# Swapping side chains on a nanobody against a monooxygenase

The target was an antibiotic biosynthesis monooxygenase from Hyphomicrobiales.

Target sequence: MTEALEIVTFRLKPGKTAGFAAAFAAANEPVSDWLRRQPGFLSRHLAERGNSWIDVVRWQSREDAQAAAEKIMAEIGDYAAFQAIDPESIDMSHALVIASA

Starting nanobody, numbered sequentially along the chain: QVQLVESGGGLVQAGGSLRLSCAASGIISSFQRMGWYRQAPGKERELVAGIIVALGYEYYADSVKGRFTISRDNAKNTVYLQMNSLKPEDTAVYYCAARERRSPTFDYWGQGTQVTVSS

In silico complex, binder last:
């Protein structure tokens, strides 16, 4: 099976930016726990980049990534981590992994 | 080439309802997101509602939460905006918008449909 990257970039809502990174990281622990339970989950890296964030999740297949994406909002969309995100800023894409080192 | 065509606008009394439709020429499951924006005279265009297609995630401007509902019909390649409990401040031109997955640098916009809410 070909592994897939799920790449999400976003900004936090106004008023959530200064001094909020540690709180946002903590709010993301339950999200990571949920992801670890999903079929095909391999790893997650959530990183701060300037005024925005990048979340990269590696999946065993594109299909596994899609299955999780289809249920994540229904199951954990009310988690604090998602409530902090500006939804207009969300950009989600997938890429197939053709090489790893 | 993607074309978006809005319909369903019109004149309605305060407290009334309208349903806007946005017919897309492309398959809507191939878009990253679709949504509705509005622009009142003398104001900047503002978000009304949107959906992130891959997630099925619906989001709304605070001013319309609980009154407006975005939905889609993939078989008809159509996105809807159900507008209930309309107020005069909802008067605007309403635009459908989409971002295509394979062309992430492009946003597509319809021509707009006028909604007028009288007191």
């Amino acid at each position: 099976m070909t592994e897939a990257l799920e790449i999400v970039t976003f900004r936090l809502k106004p008023g959530k930016t200064a001094g909020f990174a540690a709180a946002f990281a903590a709010a993301n622990e339950p999200v990571s726990d949920w992801l670890r339970r999903q079929p095909g989950f391999l790893s997650r890296h959530l990183a701060e980049r300037g005024n925005s964030w990048i979340d990269v999740v590696r999946w065993q297949s594109r299909e596994d990534a899609q299955a999780a994406a289809e249920k994540i909002m229904a199951e954990i969309g009310d988690y604090a981590a998602f409530q902090a995100i500006d939804p207009e800023s969300i950009d989600m894409s997938h890429a197939l992994v053709i090489a790893s080192a | 080439q993607v074309q978006l065509v809005e319909s369903g606008g019109g004149l309605v009394q305060a407290g009334g309802s309208l349903r806007l439709s946005c017919a897309a020429s492309g398959i809507i499951s191939s878009f990253q997101r679709m949504g509705w924006y509005r622009q009142a005279p003398g104001k900047e265009r503002e978000l009304v509602a949107g959906i992130i297609v891959a997630l099925g995630y619906e989001y709304y401007a605070d001013s319309v939460k609980g009154r407006f509902t975005i939905s889609r019909d993939n078989a008809k390649n159509t996105v809807y905006l159900q507008m209930n409990s309309l107020k005069p401040e909802d008067t605007a031109v309403y635009y459908c918008a989409a971002r295509e997955r394979r062309s992430p640098t492009f946003d597509y916009w319809g021509q707009g449909t006028q909604v007028t809410v009288s007191s």

All structures and binding outcomes here were computed, and none was checked by experiment.

## Candidate 1: Q32L, Y57L, R102G

These three swaps left predicted binding unchanged, so the starting design remained the running best. In the binder's CDR1, Gln32 had hydrogen-bonded to target Asp91 and the backbone of Met92, whereas leucine only packed against them. In CDR2, Tyr57 had covered target Met73, Pro87 and Ile90, but leucine reached just Met73. Gly102 in CDR3 grazed target Asp91. New packing between binder Ala54 and target Met92 may have offset some losses.

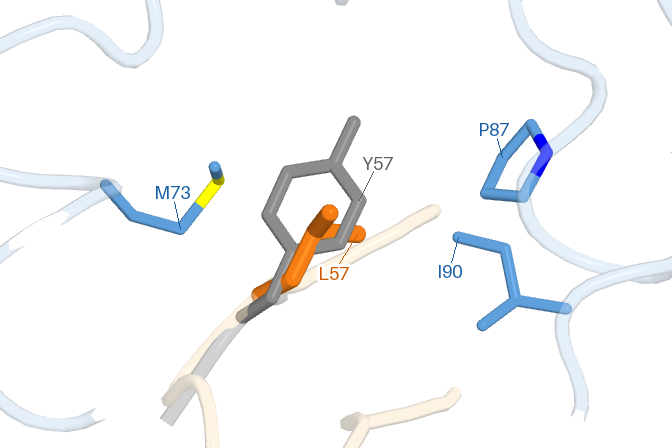
Y57L beside target Met73, Pro87 and Ile90, with the old side chain gray, the new one orange and target residues blue. Here and below, any dashes link polar atoms that lie close in one sampled model; a bond that most other predictions lack is treated as absent in the text.

## Candidate 2: L55F, Y57M, Y59L

Predicted affinity was far lower with this CDR2 trio, and no reliable complex emerged. Binder Leu55 had rested on target Ala69 and Met92, Tyr57 on the patch around Met73, and Tyr59 on Pro87 and Glu88. Reshaping all three, with both tyrosine rings removed, probably disturbed too much of the fit.

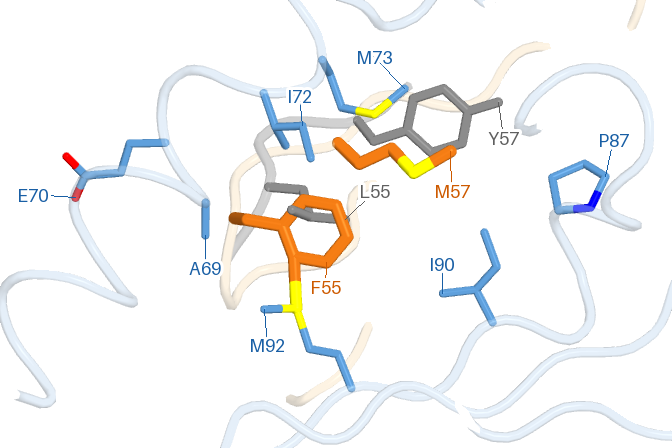
L55F and Y57M near target Ala69, Met73, Pro87, Ile90 and Met92.

## Candidate 3: Q32H, Y57H, R101G

This combination brought a large predicted loss and left the binder's placement uncertain. Glycine removed the positive charge of binder Arg101 from beside target Arg62, which should ease repulsion. However, histidine may have been a poor substitute for Gln32's hydrogen bonds, or too small and polar for the nonpolar surface under Tyr57.

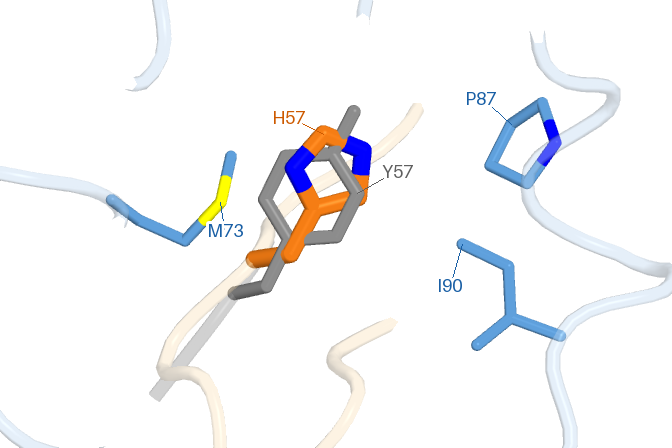
Y57H with target Met73, Pro87 and Ile90.

## Candidate 4: Q32L, Y57L, R101Q

The candidate was predicted to bind more weakly. The binder's two leucines behaved as in candidate 1, giving up hydrogen bonds and reach, while neutral Gln101 only brushed target Arg62. The two candidates differed only in which CDR3 arginine was replaced, and by what. Their contacts did not explain why this one fared worse.

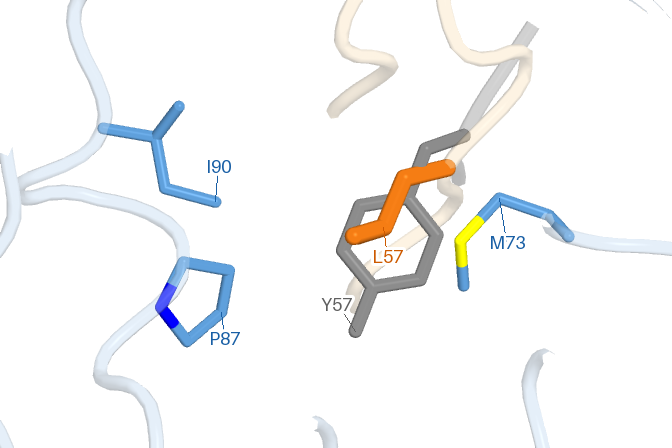
Y57L alongside target Met73, Pro87 and Ile90.

## Candidate 5: Q32Y, R33W

Two aromatic swaps in CDR1 sharply reduced predicted binding, with no dependable bound structure. Binder Arg33 had hydrogen-bonded to the backbone of target Pro87 and Ile90, and Gln32 to Asp91 and Met92. Exposed backbone suits flexible hydrogen-bond donors, and bulky rings probably could not reproduce that geometry.

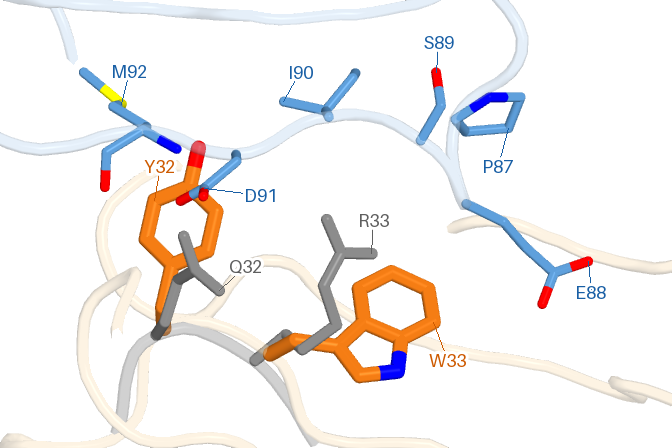
R33W and Q32Y overlaid on the earlier design's pose, beside target Pro87 through Met92.

## Candidate 6: G56R, R101K

Predicted affinity was higher with this pair, which became the running best. Binder Gly56 had made no lasting contact, but arginine reached from CDR2 to pack against Glu70 on a target helix and form a salt bridge. Lys101 still held a positive charge near target Arg62. The new charge pair was the likelier source of the gain, although neither swap was tried alone.

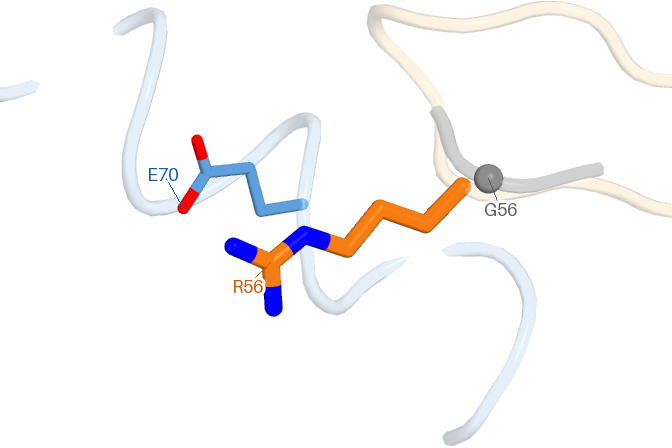
G56R next to target Glu70.

## Candidate 7: Q32L, R33N, L55D

These swaps were predicted to destabilize the complex severely, and no trustworthy pose remained. Binder Leu32 could not form side-chain hydrogen bonds, and Asn33 was probably too short to follow arginine to target Pro87, Glu88 and Ile90. Asp55 put a charge where leucine had met nonpolar target Ala69 and Met92, a costly place to shed water.

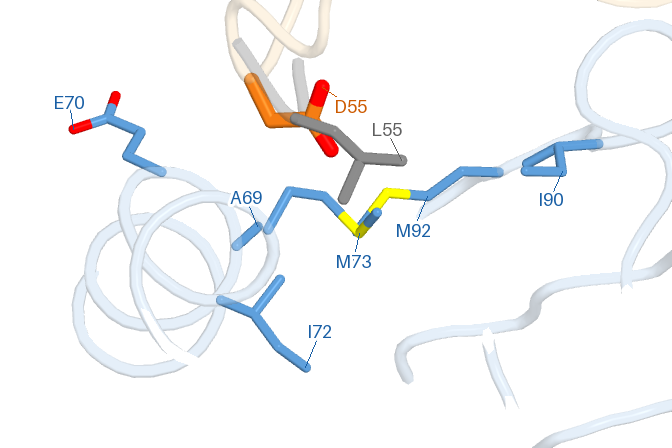
L55D superimposed on the earlier design's pose, near target Ala69, Met73 and Met92.

## Candidate 8: Y57W, K101I, R102G

Predicted binding improved, and all three swaps joined the running best. Binder Tyr57 had been touching target Met73 and Pro87; tryptophan's larger ring system covered those plus Phe82, Ile85 and Ile90. Ile101 removed the like charge beside target Arg62, though neither it nor Gly102 made a lasting contact. Broader packing and reduced repulsion could both have contributed.

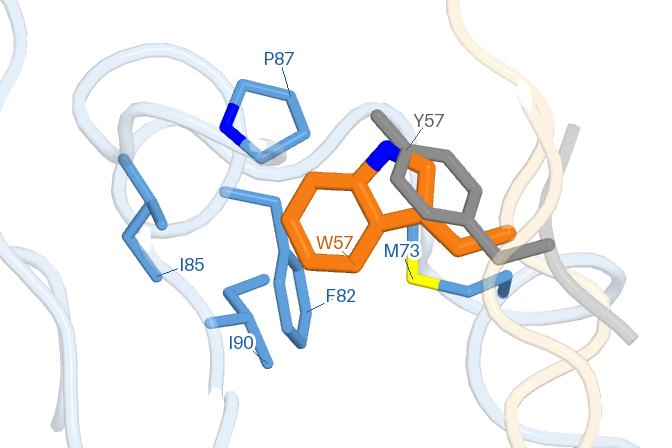
Y57W among target Met73, Phe82, Ile85, Pro87 and Ile90.

## Candidate 9: I52V

Trimming this CDR2 residue made no appreciable difference to predicted affinity, and isoleucine stayed. Valine, one carbon smaller, still packed against target Pro87 and Ile90, so a compact branched side chain seemed sufficient. Binder Arg33 shifted a backbone hydrogen bond from target Pro87 to Glu88.

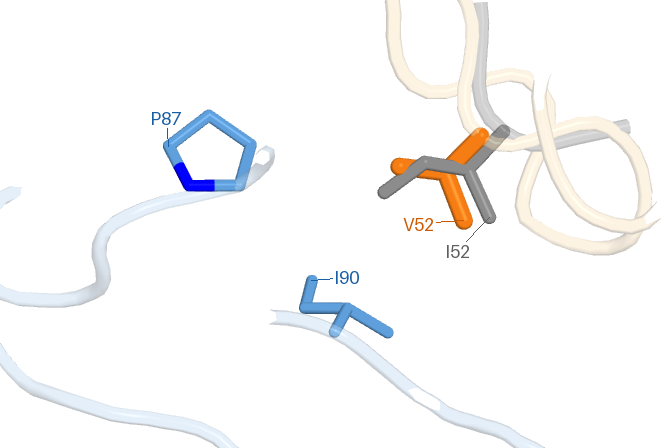
I52V with target Pro87 and Ile90.

## Candidate 10: R33E, L55N

A large predicted loss followed these swaps, and the binder could not be placed with confidence. Unlike arginine, binder Glu33 could not donate hydrogen bonds to the target backbone, and it would probably repel target Glu88. Asn55 also brought a polar group to the nonpolar spot at target Ala69 and Met92. Either could have been responsible.

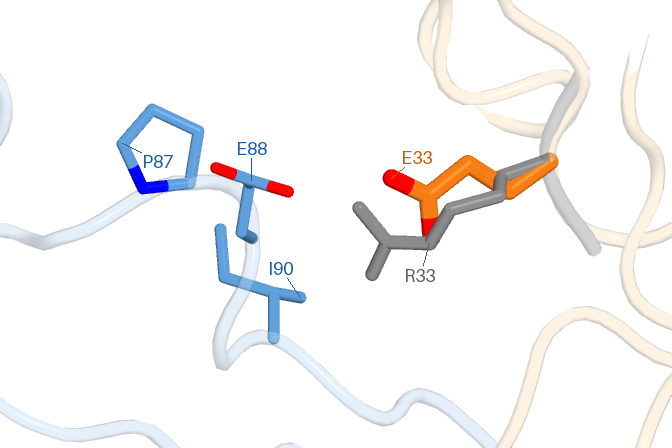
R33E laid onto the earlier design's pose, near target Pro87, Glu88 and Ile90.

## Candidate 11: Q32H, W57F

Predicted affinity was lower for this pair. Binder His32 leaned on target Asp91 without glutamine's hydrogen bonds, and Phe57 kept only Met73 from the broad target patch that tryptophan had covered. Binder Tyr59 also lost its packing on target Glu88, and binder Arg99 its salt bridge to Asp91, suggesting a wider loosening.

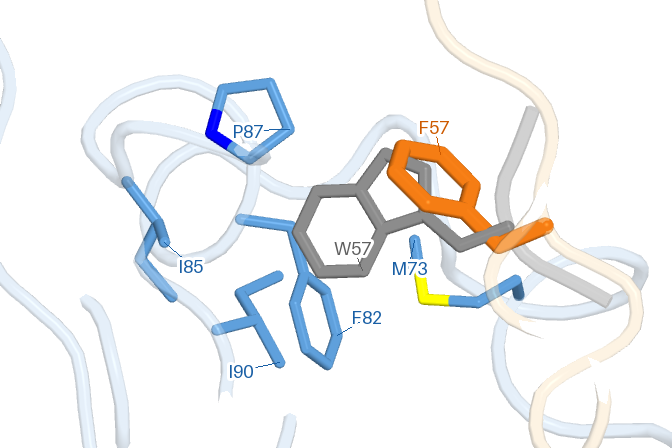
W57F beside target Met73, Phe82, Ile85, Pro87 and Ile90.

## Candidate 12: Q32L, R56K, W57Y

Predicted binding held about level, and the running best was retained. Binder Leu32 traded hydrogen bonds for packing, Lys56 lost the salt bridge to target Glu70, and Tyr57 kept target Met73, Pro87 and Ile90 but not Phe82 or Ile85. Binder Arg33 gained a hydrogen bond to the backbone of target Glu88. The contacts did not fully explain this tolerance, which suggested that neither Arg56 nor Trp57 was indispensable.

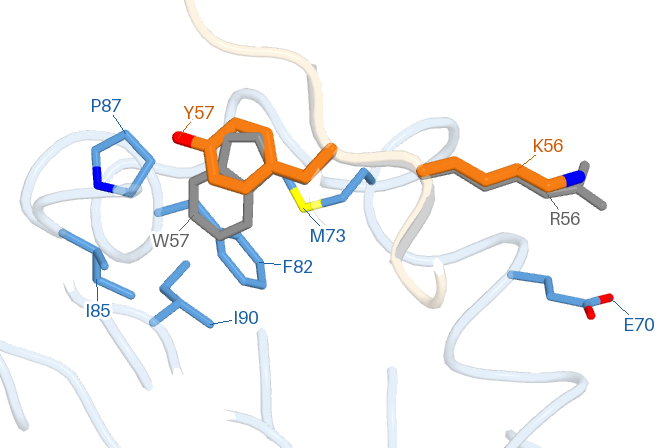
W57Y and R56K near target Glu70, Met73, Phe82, Ile85, Pro87 and Ile90.

## Candidate 13: F106R

This single CDR3 swap produced a predicted gain and was carried into the running best. Neither phenylalanine nor arginine made lasting contact with the target, so the effect was presumably indirect. Binder Arg33 left the backbone of target Pro87 and Ile90 for a salt bridge and a backbone hydrogen bond with Glu88, while binder Arg99 lost its salt bridge to target Asp91. Whether that exchange caused the gain was unclear.

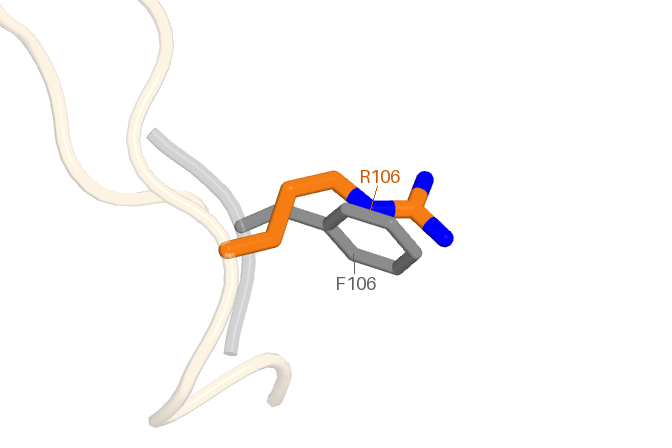
F106R, with no target residue close enough to be drawn.

## Candidate 14: I52G

With glycine here, the nanobody was predicted to bind much more weakly. Packing against target Ile90 vanished, and binder Arg33 lost its salt bridge to target Glu88 while regaining a hydrogen bond to the Ile90 backbone. Since valine had been tolerated, removing the whole side chain probably left a gap or made CDR2 too flexible.

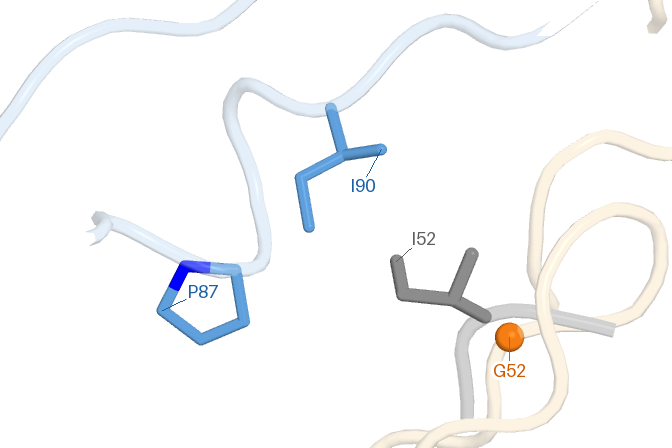
I52G next to target Pro87 and Ile90.

## Candidate 15: A54Y

Predicted binding was essentially unchanged, and the swap was not kept. Binder Ala54 in CDR2 had only skimmed the target. Tyrosine hydrogen-bonded to target Glu6, His94 and the backbone of Ala65 and Gln66, and packed on Gln66, Ala69, Met92 and His94. Binder Tyr59 also gained a hydrogen bond to target Glu88. The cost of stripping water from polar groups may have cancelled these additions.

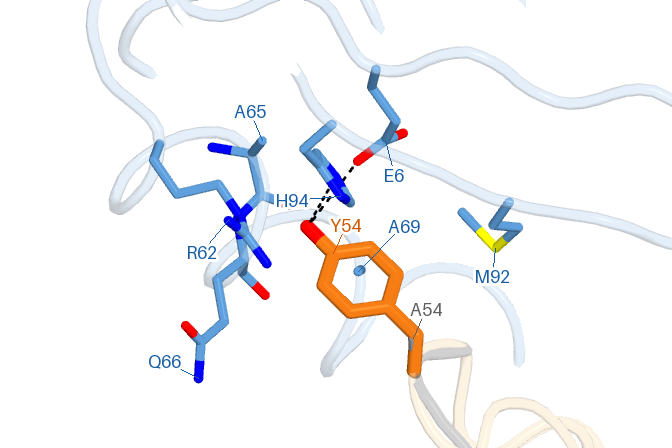
A54Y among target Glu6, Ala65, Gln66, Ala69, Met92 and His94.

## Candidate 16: L55F, R56K, Y59D

These swaps greatly reduced predicted binding. Binder Phe55 kept target Ala69 and Met92 and also reached Glu6 and Val8, while Lys56 gave up the salt bridge to target Glu70. Binder Asp59 retained target Pro87 but lost Glu88, and binder Arg33 lost its bonds to Glu88 too. An acid near that glutamate was a plausible culprit, though L55F had also appeared in another large predicted loss.

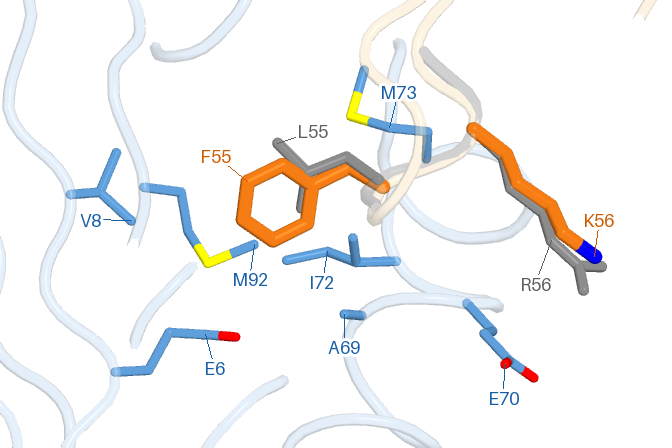
L55F and R56K near target Glu6, Val8, Ala69, Glu70, Met73 and Met92.

## What the predictions favor against this target

Candidate 13 was the best overall, with far higher predicted affinity than the start. It carried G56R, Y57W, R101I, R102G and F106R.

Final sequence: QVQLVESGGGLVQAGGSLRLSCAASGIISSFQRMGWYRQAPGKERELVAGIIVALRWEYYADSVKGRFTISRDNAKNTVYLQMNSLKPEDTAVYYCAAREIGSPTRDYWGQGTQVTVSS

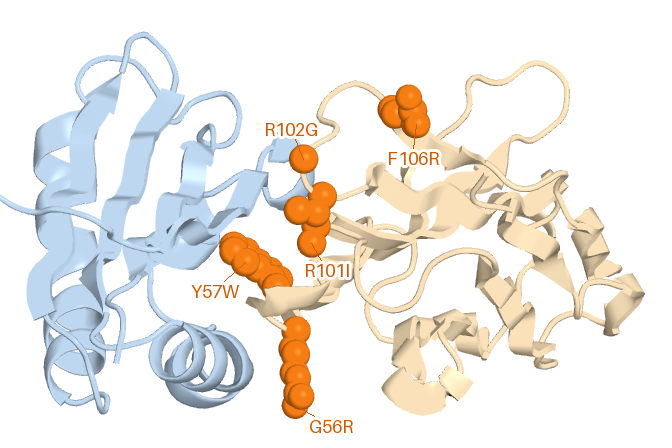
The whole final complex, with the target pale blue, the binder pale orange and side chains that differ from the start as orange spheres.

The predictions favored nonpolar cover from CDR2. That meant a broad ring at binder position 57, tryptophan or tyrosine, over the target patch around Met73, Pro87 and Ile90. It also meant isoleucine or valine at 52 against target Ile90, and leucine at 55 against target Ala69 and Met92.

Around that core, the favored design paired arginines with the target's acids: Arg33 with Glu88 and, less critically, Arg56 with Glu70. Binder Tyr59 and the framework residues Tyr37 and Leu47 also surrounded target Glu88. Binder Gln32 hydrogen-bonded to target Asp91 and Met92, although leucine was tolerated in some combinations. Away from direct contact, an uncharged residue at binder position 101 accompanied a predicted gain, and arginine at 106 produced one alone.

The clearest thing to avoid was glycine at binder position 52. Every candidate that replaced Arg33, Leu55 or Tyr59 also suffered a large predicted loss, though always with other swaps present. The predictions therefore argued for keeping those three, and especially against putting acids near target Glu88 or polar groups on the nonpolar core.